How does an antibody grip a surface where acidic side chains lie right beside hydrophobic ones? Covering the nonpolar groups is favorable, but any carboxylate stripped of water along the way needs a hydrogen bond donor or a positive charge in return. This is the problem posed by a largely helical site on the DUF4351 domain-containing protein from Nostocales.

Target sequence: MQIVTSWMQKGEKQGELKLLMRLLNRRLGEISPQLMGRIENLSTPELENLGEALLDFSSVADLEAWFENLS

Starting antibody Fv, heavy and light variable domains: VH: QVQLVQSGAEVKKPGASVKVSCKASGYTSKFHTDHWVRQAPGQGLEWMGRIKGYNGDTKYAPRLQDRVTMTRDTSTSTVYMELSSLRSEDTAVYYCARSVTPESDYWGQGTTVTVSS VL: DVVMTQSPLSLPVTLGQPASISCKSSQSLVEENRPTLLNWFQQRPGQSPRRLIYEVSNRASGVPDRFSGSGSGTDFTLKISRVEAEDVGVYYCMQRLGGLATFGQGTRLEIK

The predicted pose of the binder on its target:
Amino acid sequence: MQIVTSWMQKGEKQGELKLLMRLLNRRLGEISPQLMGRIENLSTPELENLGEALLDFSSVADLEAWFENLS
Amino acid sequence: QVQLVQSGAEVKKPGASVKVSCKASGYTSKFHTDHWVRQAPGQGLEWMGRIKGYNGDTKYAPRLQDRVTMTRDTSTSTVYMELSSLRSEDTAVYYCARSVTPESDYWGQGTTVTVSS
Amino acid sequence: DVVMTQSPLSLPVTLGQPASISCKSSQSLVEENRPTLLNWFQQRPGQSPRRLIYEVSNRASGVPDRFSGSGSGTDFTLKISRVEAEDVGVYYCMQRLGGLATFGQGTRLEIK
């Protein structure tokens, strides 16, 4: 385990998650705890992809569709 | 409600190519995935690949990836599957299917492709 | 290459009785912090397939509650609590690990 790298990666993910949750809440309103948990479990590349996709979301249904079609 | 309508039946010679279309109508999110699945006579389902509506990203079954190409035209809400270098074993019904949410999927009516010499 | 193996391949059932179909994968379908992408499909005679179950155990829209799914890891089961005449057809499991998909070979359900 890379102790220094792990701490830096965790901090970067937490920062990205915090910003992304604010943007999602602004775009879609309050996100259910179930969806929030799924977002928190995304990898950093997946969080970044979600950040780009949210620019095109119109509703929570689009977020749900994004998750269904992640792979 | 989403409906998928596929192009008509095709008869082809070995070595030719076929391009099947699948036109979607009704409401849909652009965050959908379109799959192609085929079924040879009397046989089970074989997944061929998928294309994402949002960005056009594709993944193909390893057995077919050197012969299959999937494309989309967002302006007409149409997806295409092209299979080249056809062989008799490619004779099948070809289905398109759209996944938008996990709770529902939509399937086209199927397109019969017959490859015979 | 994830191979999905179904048993039985042919399943004659008396109307009103339960039916059970097994599906086994050649490798674990578990991904950390992800749902297990194991689906069941039904194909009635002469029709396109339709999804019955997604993520192991959730019924798709419009699917009667007599259909249920269970399992984990490599072993999965579709159950029909009381078979009806309209349930005649072929049932397929399908996995989507890593964005690729493979179907099981199918189980033909018939009324005896």

Every structure here is modelled, and every verdict on binding rests on computed interface scores rather than on experiment. Residues are numbered sequentially along each chain, not by an antibody numbering scheme. Each variant is made from the current lead and compared with it, beginning with the starting Fv.

## Variant 1: heavy Phe31

Leucine in place of heavy Phe31 is predicted to bind far worse. The phenylalanine, in CDR-H1, rests against target Ala53, Asp56, Phe57, Asp62, Ala65 and Trp66, while its backbone hydrogen-bonds to target Asn69. The leucine variant cannot be placed reliably on the target, so its contacts are unknown. A smaller, branched side chain plausibly fails to cover the surface that the flat ring spans. Phenylalanine stays.

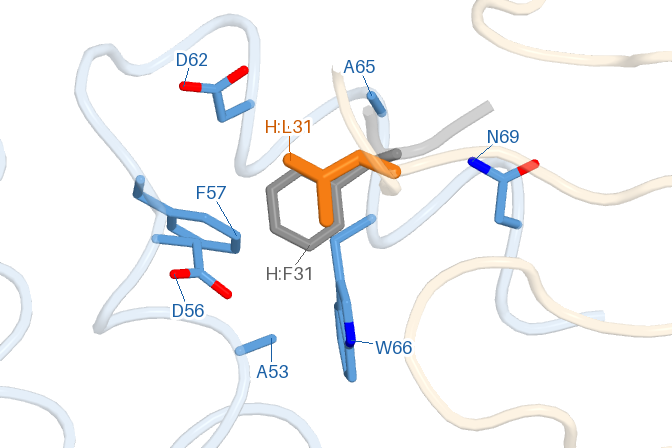
Leucine (orange) in place of heavy Phe31 (gray), with target Ala53, Asp56, Phe57, Asp62, Ala65, Trp66 and Asn69 in blue. These views use one predicted model apiece and draw its polar contacts as dashes; the text follows the consensus of the predictions, so the two can differ.

## Variant 2: heavy Thr58

Isoleucine in place of heavy Thr58 is superior by the score, and this variant becomes the current lead. Neither residue at this CDR-H2 position keeps a steady contact with the target. The changes appear elsewhere: light Pro35 settles against target Arg38, and light Arg96 gains a salt bridge to target Glu68 and a hydrogen bond to its backbone. The benefit may be indirect, though the contacts do not show how it reaches the light chain.

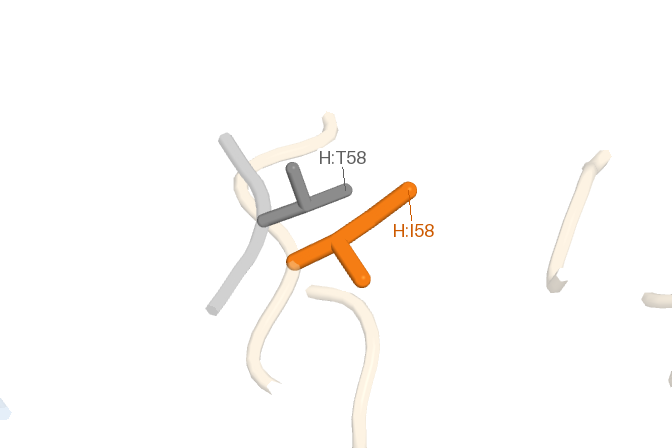
Isoleucine in place of heavy Thr58, with no target residue near enough to draw.

## Variant 3: heavy Ser29

Aspartate in place of heavy Ser29 is expected to reduce affinity. This CDR-H1 serine hydrogen-bonds to target Asp62, whereas the variant yields no trustworthy model of the complex. A likely cause is that aspartate removes a hydroxyl donor and sets one negative charge against another. The current lead keeps its serine.

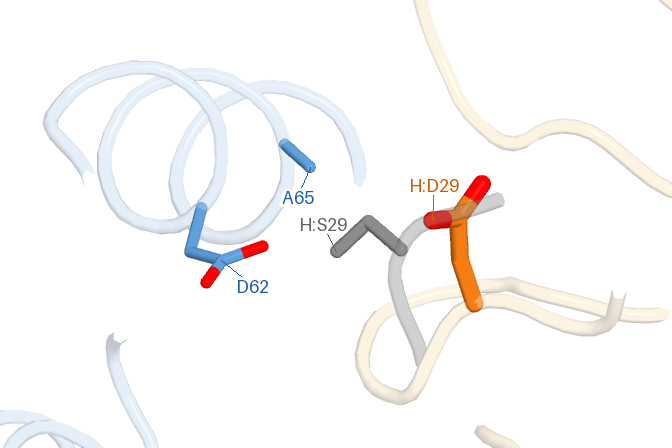
Aspartate in place of heavy Ser29, beside target Asp62 and Ala65.

## Variant 4: heavy Phe31

With isoleucine in place of heavy Phe31, the design is far inferior by the score and is set aside. No dependable bound arrangement emerges to compare with the ring's contacts around target Phe57 and Trp66. Since isoleucine and leucine are both strongly nonpolar, hydrophobicity alone appears insufficient here.

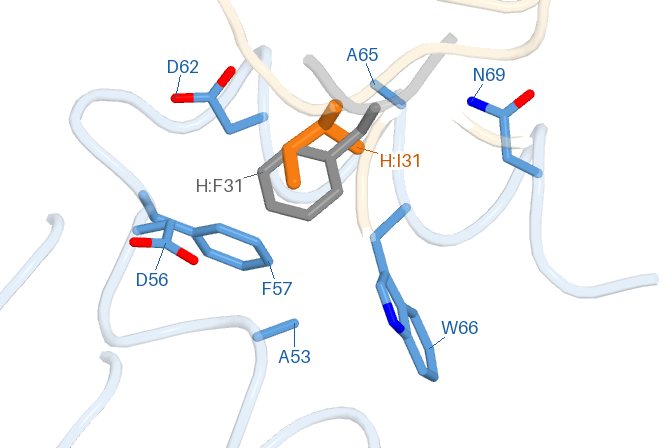
Isoleucine in place of heavy Phe31, amid target residues including Phe57, Trp66 and Asn69.

## Variant 5: light Asn33

Leucine in place of light Asn33 leaves predicted binding about the same. In CDR-L1, the asparagine lies against target Asn41, and so does the leucine. The contact seems neither to need the amide nor to profit from a nonpolar group of similar size. The replacement is not adopted.

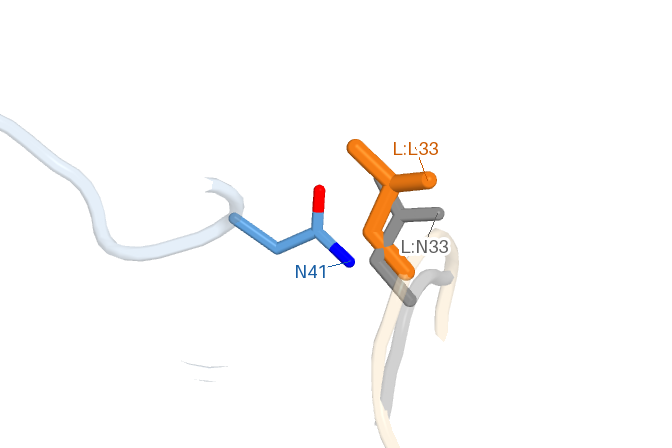
Leucine in place of light Asn33, next to target Asn41.

## Variant 6: heavy Ser99

Histidine in place of heavy Ser99 is predicted to bind better and is carried forward. The serine, in CDR-H3, hydrogen-bonds to target Glu68. Histidine keeps such a bond and also packs against the glutamate, which suggests that its imidazole adds surface while still satisfying a polar partner.

The surroundings shift too. Heavy Thr101 meets target Ala65, and light Arg96 moves its hydrogen bond from the backbone of target Glu68 to that of Ser71. Light Pro35 leaves target Arg38, and light Arg51 loses its salt bridge to target Glu68.

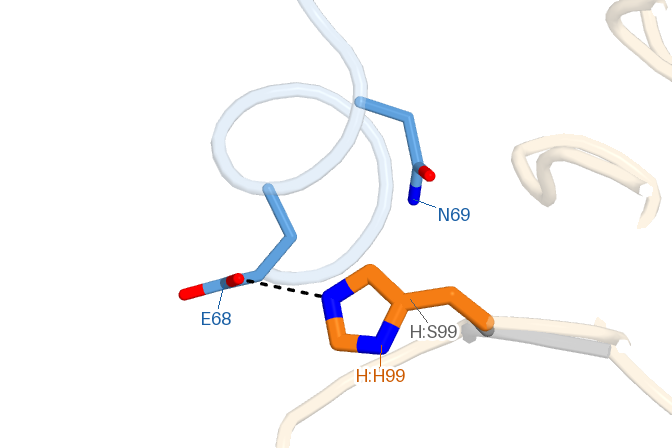
Histidine in place of heavy Ser99, with target Glu68 and Asn69.

## Variant 7: light Ala60

Valine in place of light Ala60 is expected to enhance affinity, and it joins the current lead. This CDR-L2 position has no persistent target contact before or after. Light Arg96, however, now shows a salt bridge to target Glu68 and a hydrogen bond to its backbone, giving up the bond to target Ser71. The bulkier valine might adjust packing within the antibody, but no direct contact explains the gain.

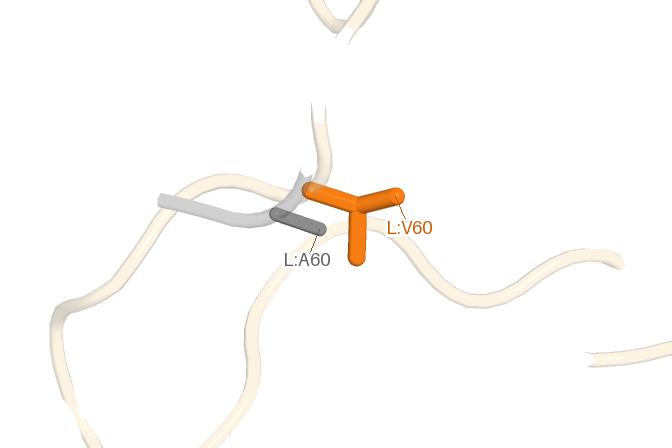
Valine in place of light Ala60, with no target residue close enough to show.

## Variant 8: heavy Asp57

Glutamate in place of heavy Asp57 is about equal by the score. Neither acid, sitting in CDR-H2, engages the target consistently. The replacement preserves the charge and adds a methylene group that apparently brings no partner within reach, so aspartate remains.

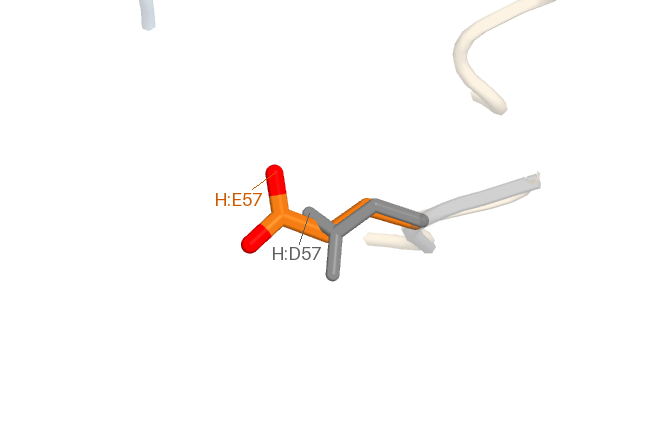
Glutamate in place of heavy Asp57, with the target too distant to be drawn.

## Variant 9: heavy Phe31

Aspartate in place of heavy Phe31 is expected to reduce affinity sharply and is discarded. It still touches target Ala65 and Trp66 and keeps the backbone bond to Asn69. However, it gives up the rest of the ring's packing and brings a negative charge close to target Asp62.

Nearby hydrogen bonds also disappear: heavy Ser29 to target Asp62, heavy Lys52 to the backbone of target Asn69, and heavy Tyr54 to target Asp56. Repulsion probably compounds the loss of nonpolar surface.

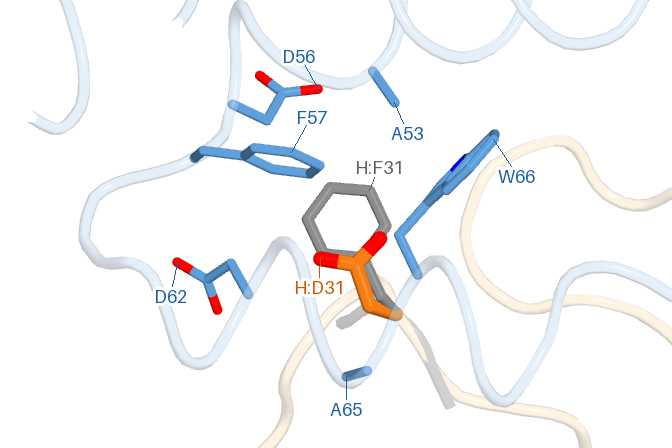
Aspartate in place of heavy Phe31, near target residues including Asp62, Ala65 and Trp66.

## Variant 10: heavy Thr101

A variant with tyrosine in place of heavy Thr101 is predicted to bind much worse. The CDR-H3 threonine only grazes target Ala65 and Glu68, and with tyrosine the modelled complex is too uncertain to read. The large ring may lack room or may distort the loop, since a light contact need not mean there is space to fill. Threonine is retained.

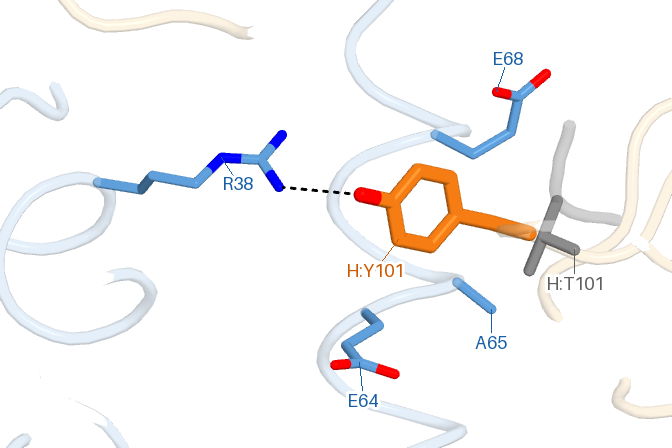
Tyrosine in place of heavy Thr101, with target Arg38, Glu64, Ala65 and Glu68.

## Variant 11: heavy His32

By the score, leucine in place of heavy His32 is greatly inferior, and the current lead stands. Both residues merely brush target Asn69, so the contacts do not account for the drop. One possibility is that histidine helps shape CDR-H1 and thereby positions the adjacent heavy Phe31.

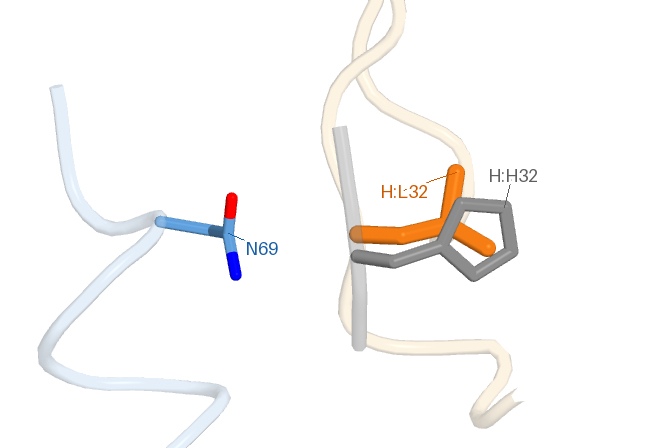
Leucine in place of heavy His32, beside target Asn69.

## Variant 12: heavy Phe31

Leucine in place of heavy Phe31, now tried in the updated lead, is again predicted to bind far worse and is not kept. This time the contacts can be read. Leucine reaches only target Phe57 and Asp62, losing Ala53, Asp56, Ala65, Trp66 and the backbone bond to Asn69. Heavy Ser29 also loses its bond to target Asp62, and heavy Tyr54 parts from target Asp56. An underfilled position seems to loosen its neighbors as well.

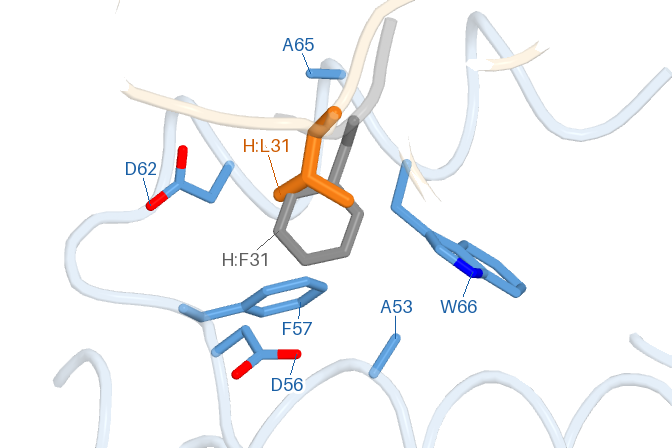
Leucine in place of heavy Phe31, with target Ala53, Asp56, Phe57, Asp62, Ala65 and Trp66.

## Variant 13: light Asn33

Serine in place of light Asn33 is expected to have little effect on affinity, so asparagine stays. The smaller serine maintains the contact with target Asn41. With an amide, a hydrocarbon and a hydroxyl all faring alike, this position appears tolerant of varied chemistry.

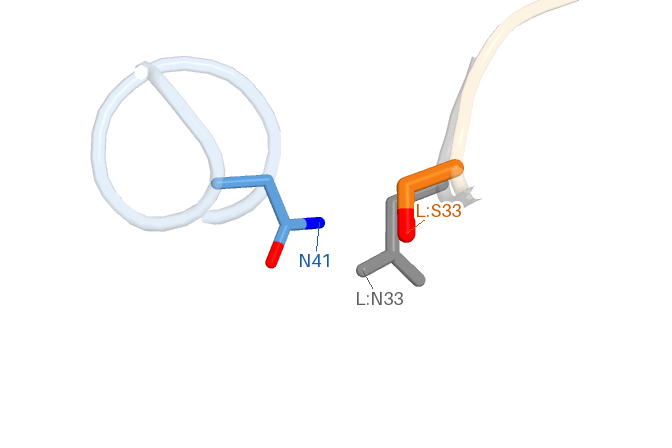
Serine in place of light Asn33, alongside target Asn41.

## Variant 14: heavy Phe31

Isoleucine in place of heavy Phe31, repeated in the current lead, remains far inferior by the score and is rejected. It contacts target Phe57, Asp62, Ala65 and Trp66 but misses Ala53, Asp56 and the backbone bond to Asn69. Heavy Tyr54 trades its hold on target Asp56 for contact with Trp66, light Asn33 leaves target Asn41, and light Arg96 gains a bond to the backbone of target Ser71. The short, branched side chain seems to force a less favorable fit.

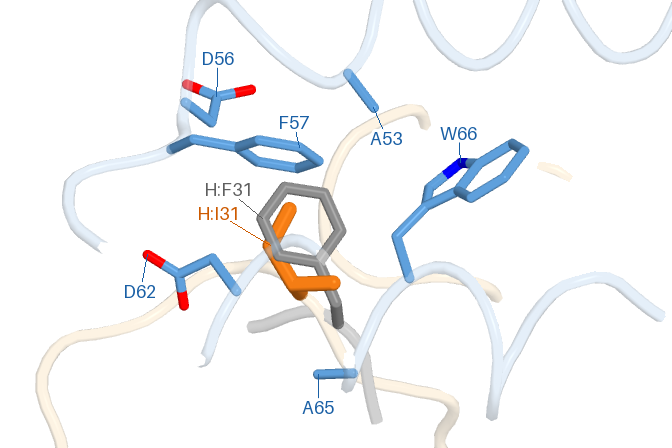
Isoleucine in place of heavy Phe31, among target residues including Ala53, Asp56, Phe57 and Trp66.

## Variant 15: heavy Phe31

Methionine in place of heavy Phe31 is predicted to bind worse, though by less than the other replacements here. It reaches all the target residues that phenylalanine does and preserves the backbone bond to Asn69. Heavy Tyr54 nevertheless leaves target Asp56 and hydrogen-bonds to target Asn49 instead. A long, flexible chain can apparently span the patch without matching the rigid ring or its aromatic packing against target Phe57 and Trp66. The current lead is unchanged.

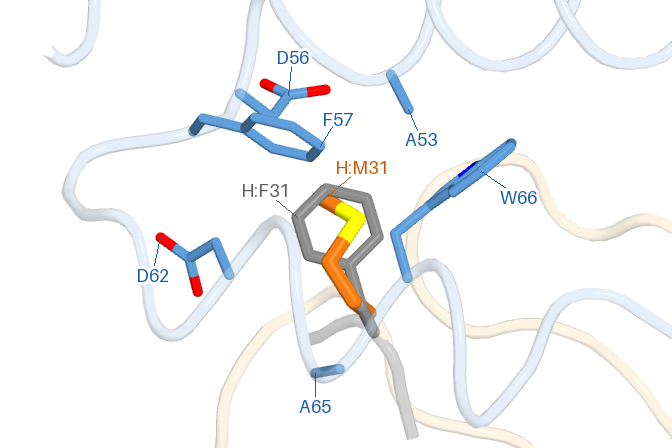
Methionine in place of heavy Phe31, with nearby target residues including Asp56, Phe57 and Trp66.

## Variant 16: heavy Lys30

With arginine in place of heavy Lys30, predicted binding is essentially unchanged. Either residue at this CDR-H1 position lies against target Asp56 and forms a salt bridge with it. The carboxylate seems equally well served by an ammonium or a guanidinium group, and lysine is kept.

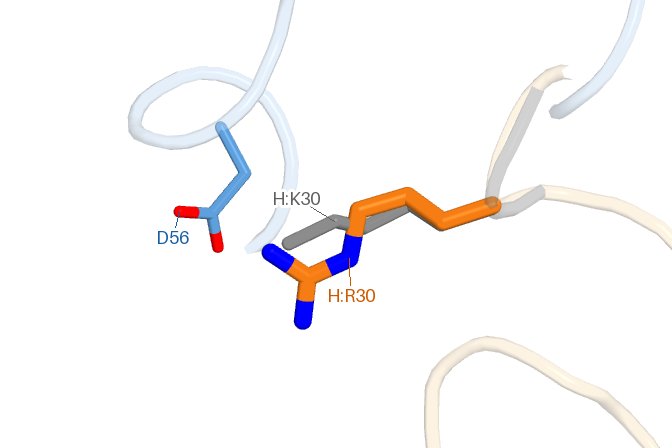
Arginine in place of heavy Lys30, next to target Asp56.

## The resulting design

The best design overall carries isoleucine in place of heavy Thr58, histidine in place of heavy Ser99 and valine in place of light Ala60. It is predicted to bind far better than the starting Fv, and its interface is modelled with confidence.

Final sequence: VH: QVQLVQSGAEVKKPGASVKVSCKASGYTSKFHTDHWVRQAPGQGLEWMGRIKGYNGDIKYAPRLQDRVTMTRDTSTSTVYMELSSLRSEDTAVYYCARHVTPESDYWGQGTTVTVSS VL: DVVMTQSPLSLPVTLGQPASISCKSSQSLVEENRPTLLNWFQQRPGQSPRRLIYEVSNRVSGVPDRFSGSGSGTDFTLKISRVEAEDVGVYYCMQRLGGLATFGQGTRLEIK

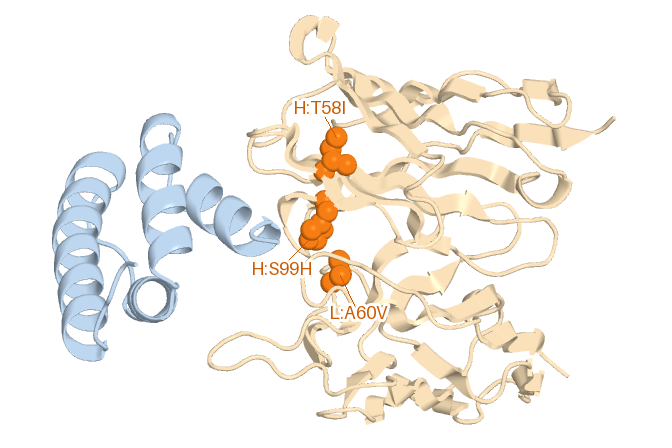
The whole final complex, with the target pale blue, the antibody pale orange and side chains that differ from the start as orange spheres.

## What this target wants from a binder

The predictions favor an aromatic ring on the hydrophobic patch, surrounded by polar partners for the acids. Heavy Phe31 supplies that ring against target Ala53, Phe57, Ala65 and Trp66. Beside it, the models favor a hydrogen bond donor, heavy Ser29, for target Asp62. Target Asp56 pairs with heavy Tyr54 and with either lysine or arginine at heavy position 30.

At target Glu68, the preference is for histidine at heavy position 99, which both bonds and packs, accompanied by a salt bridge from light Arg96. Heavy Thr33, Arg50, Lys52 and the Val100 backbone hydrogen-bond to the target stretch from Asn69 to Ser71, and light Arg34 pairs with target Glu46, although no variant tests these residues. Heavy Ile58 and light Val60 are favored without steady target contact, for reasons that remain unclear.

The predictions argue against aliphatic or acidic residues at heavy position 31, and even methionine falls short there. They also disfavor aspartate at heavy position 29, leucine at heavy 32 and bulky tyrosine at heavy 101, although the original residues at the latter two hardly meet the target. The replacements tried at light Asn33 and heavy Asp57 are tolerated but offer no expected gain in affinity.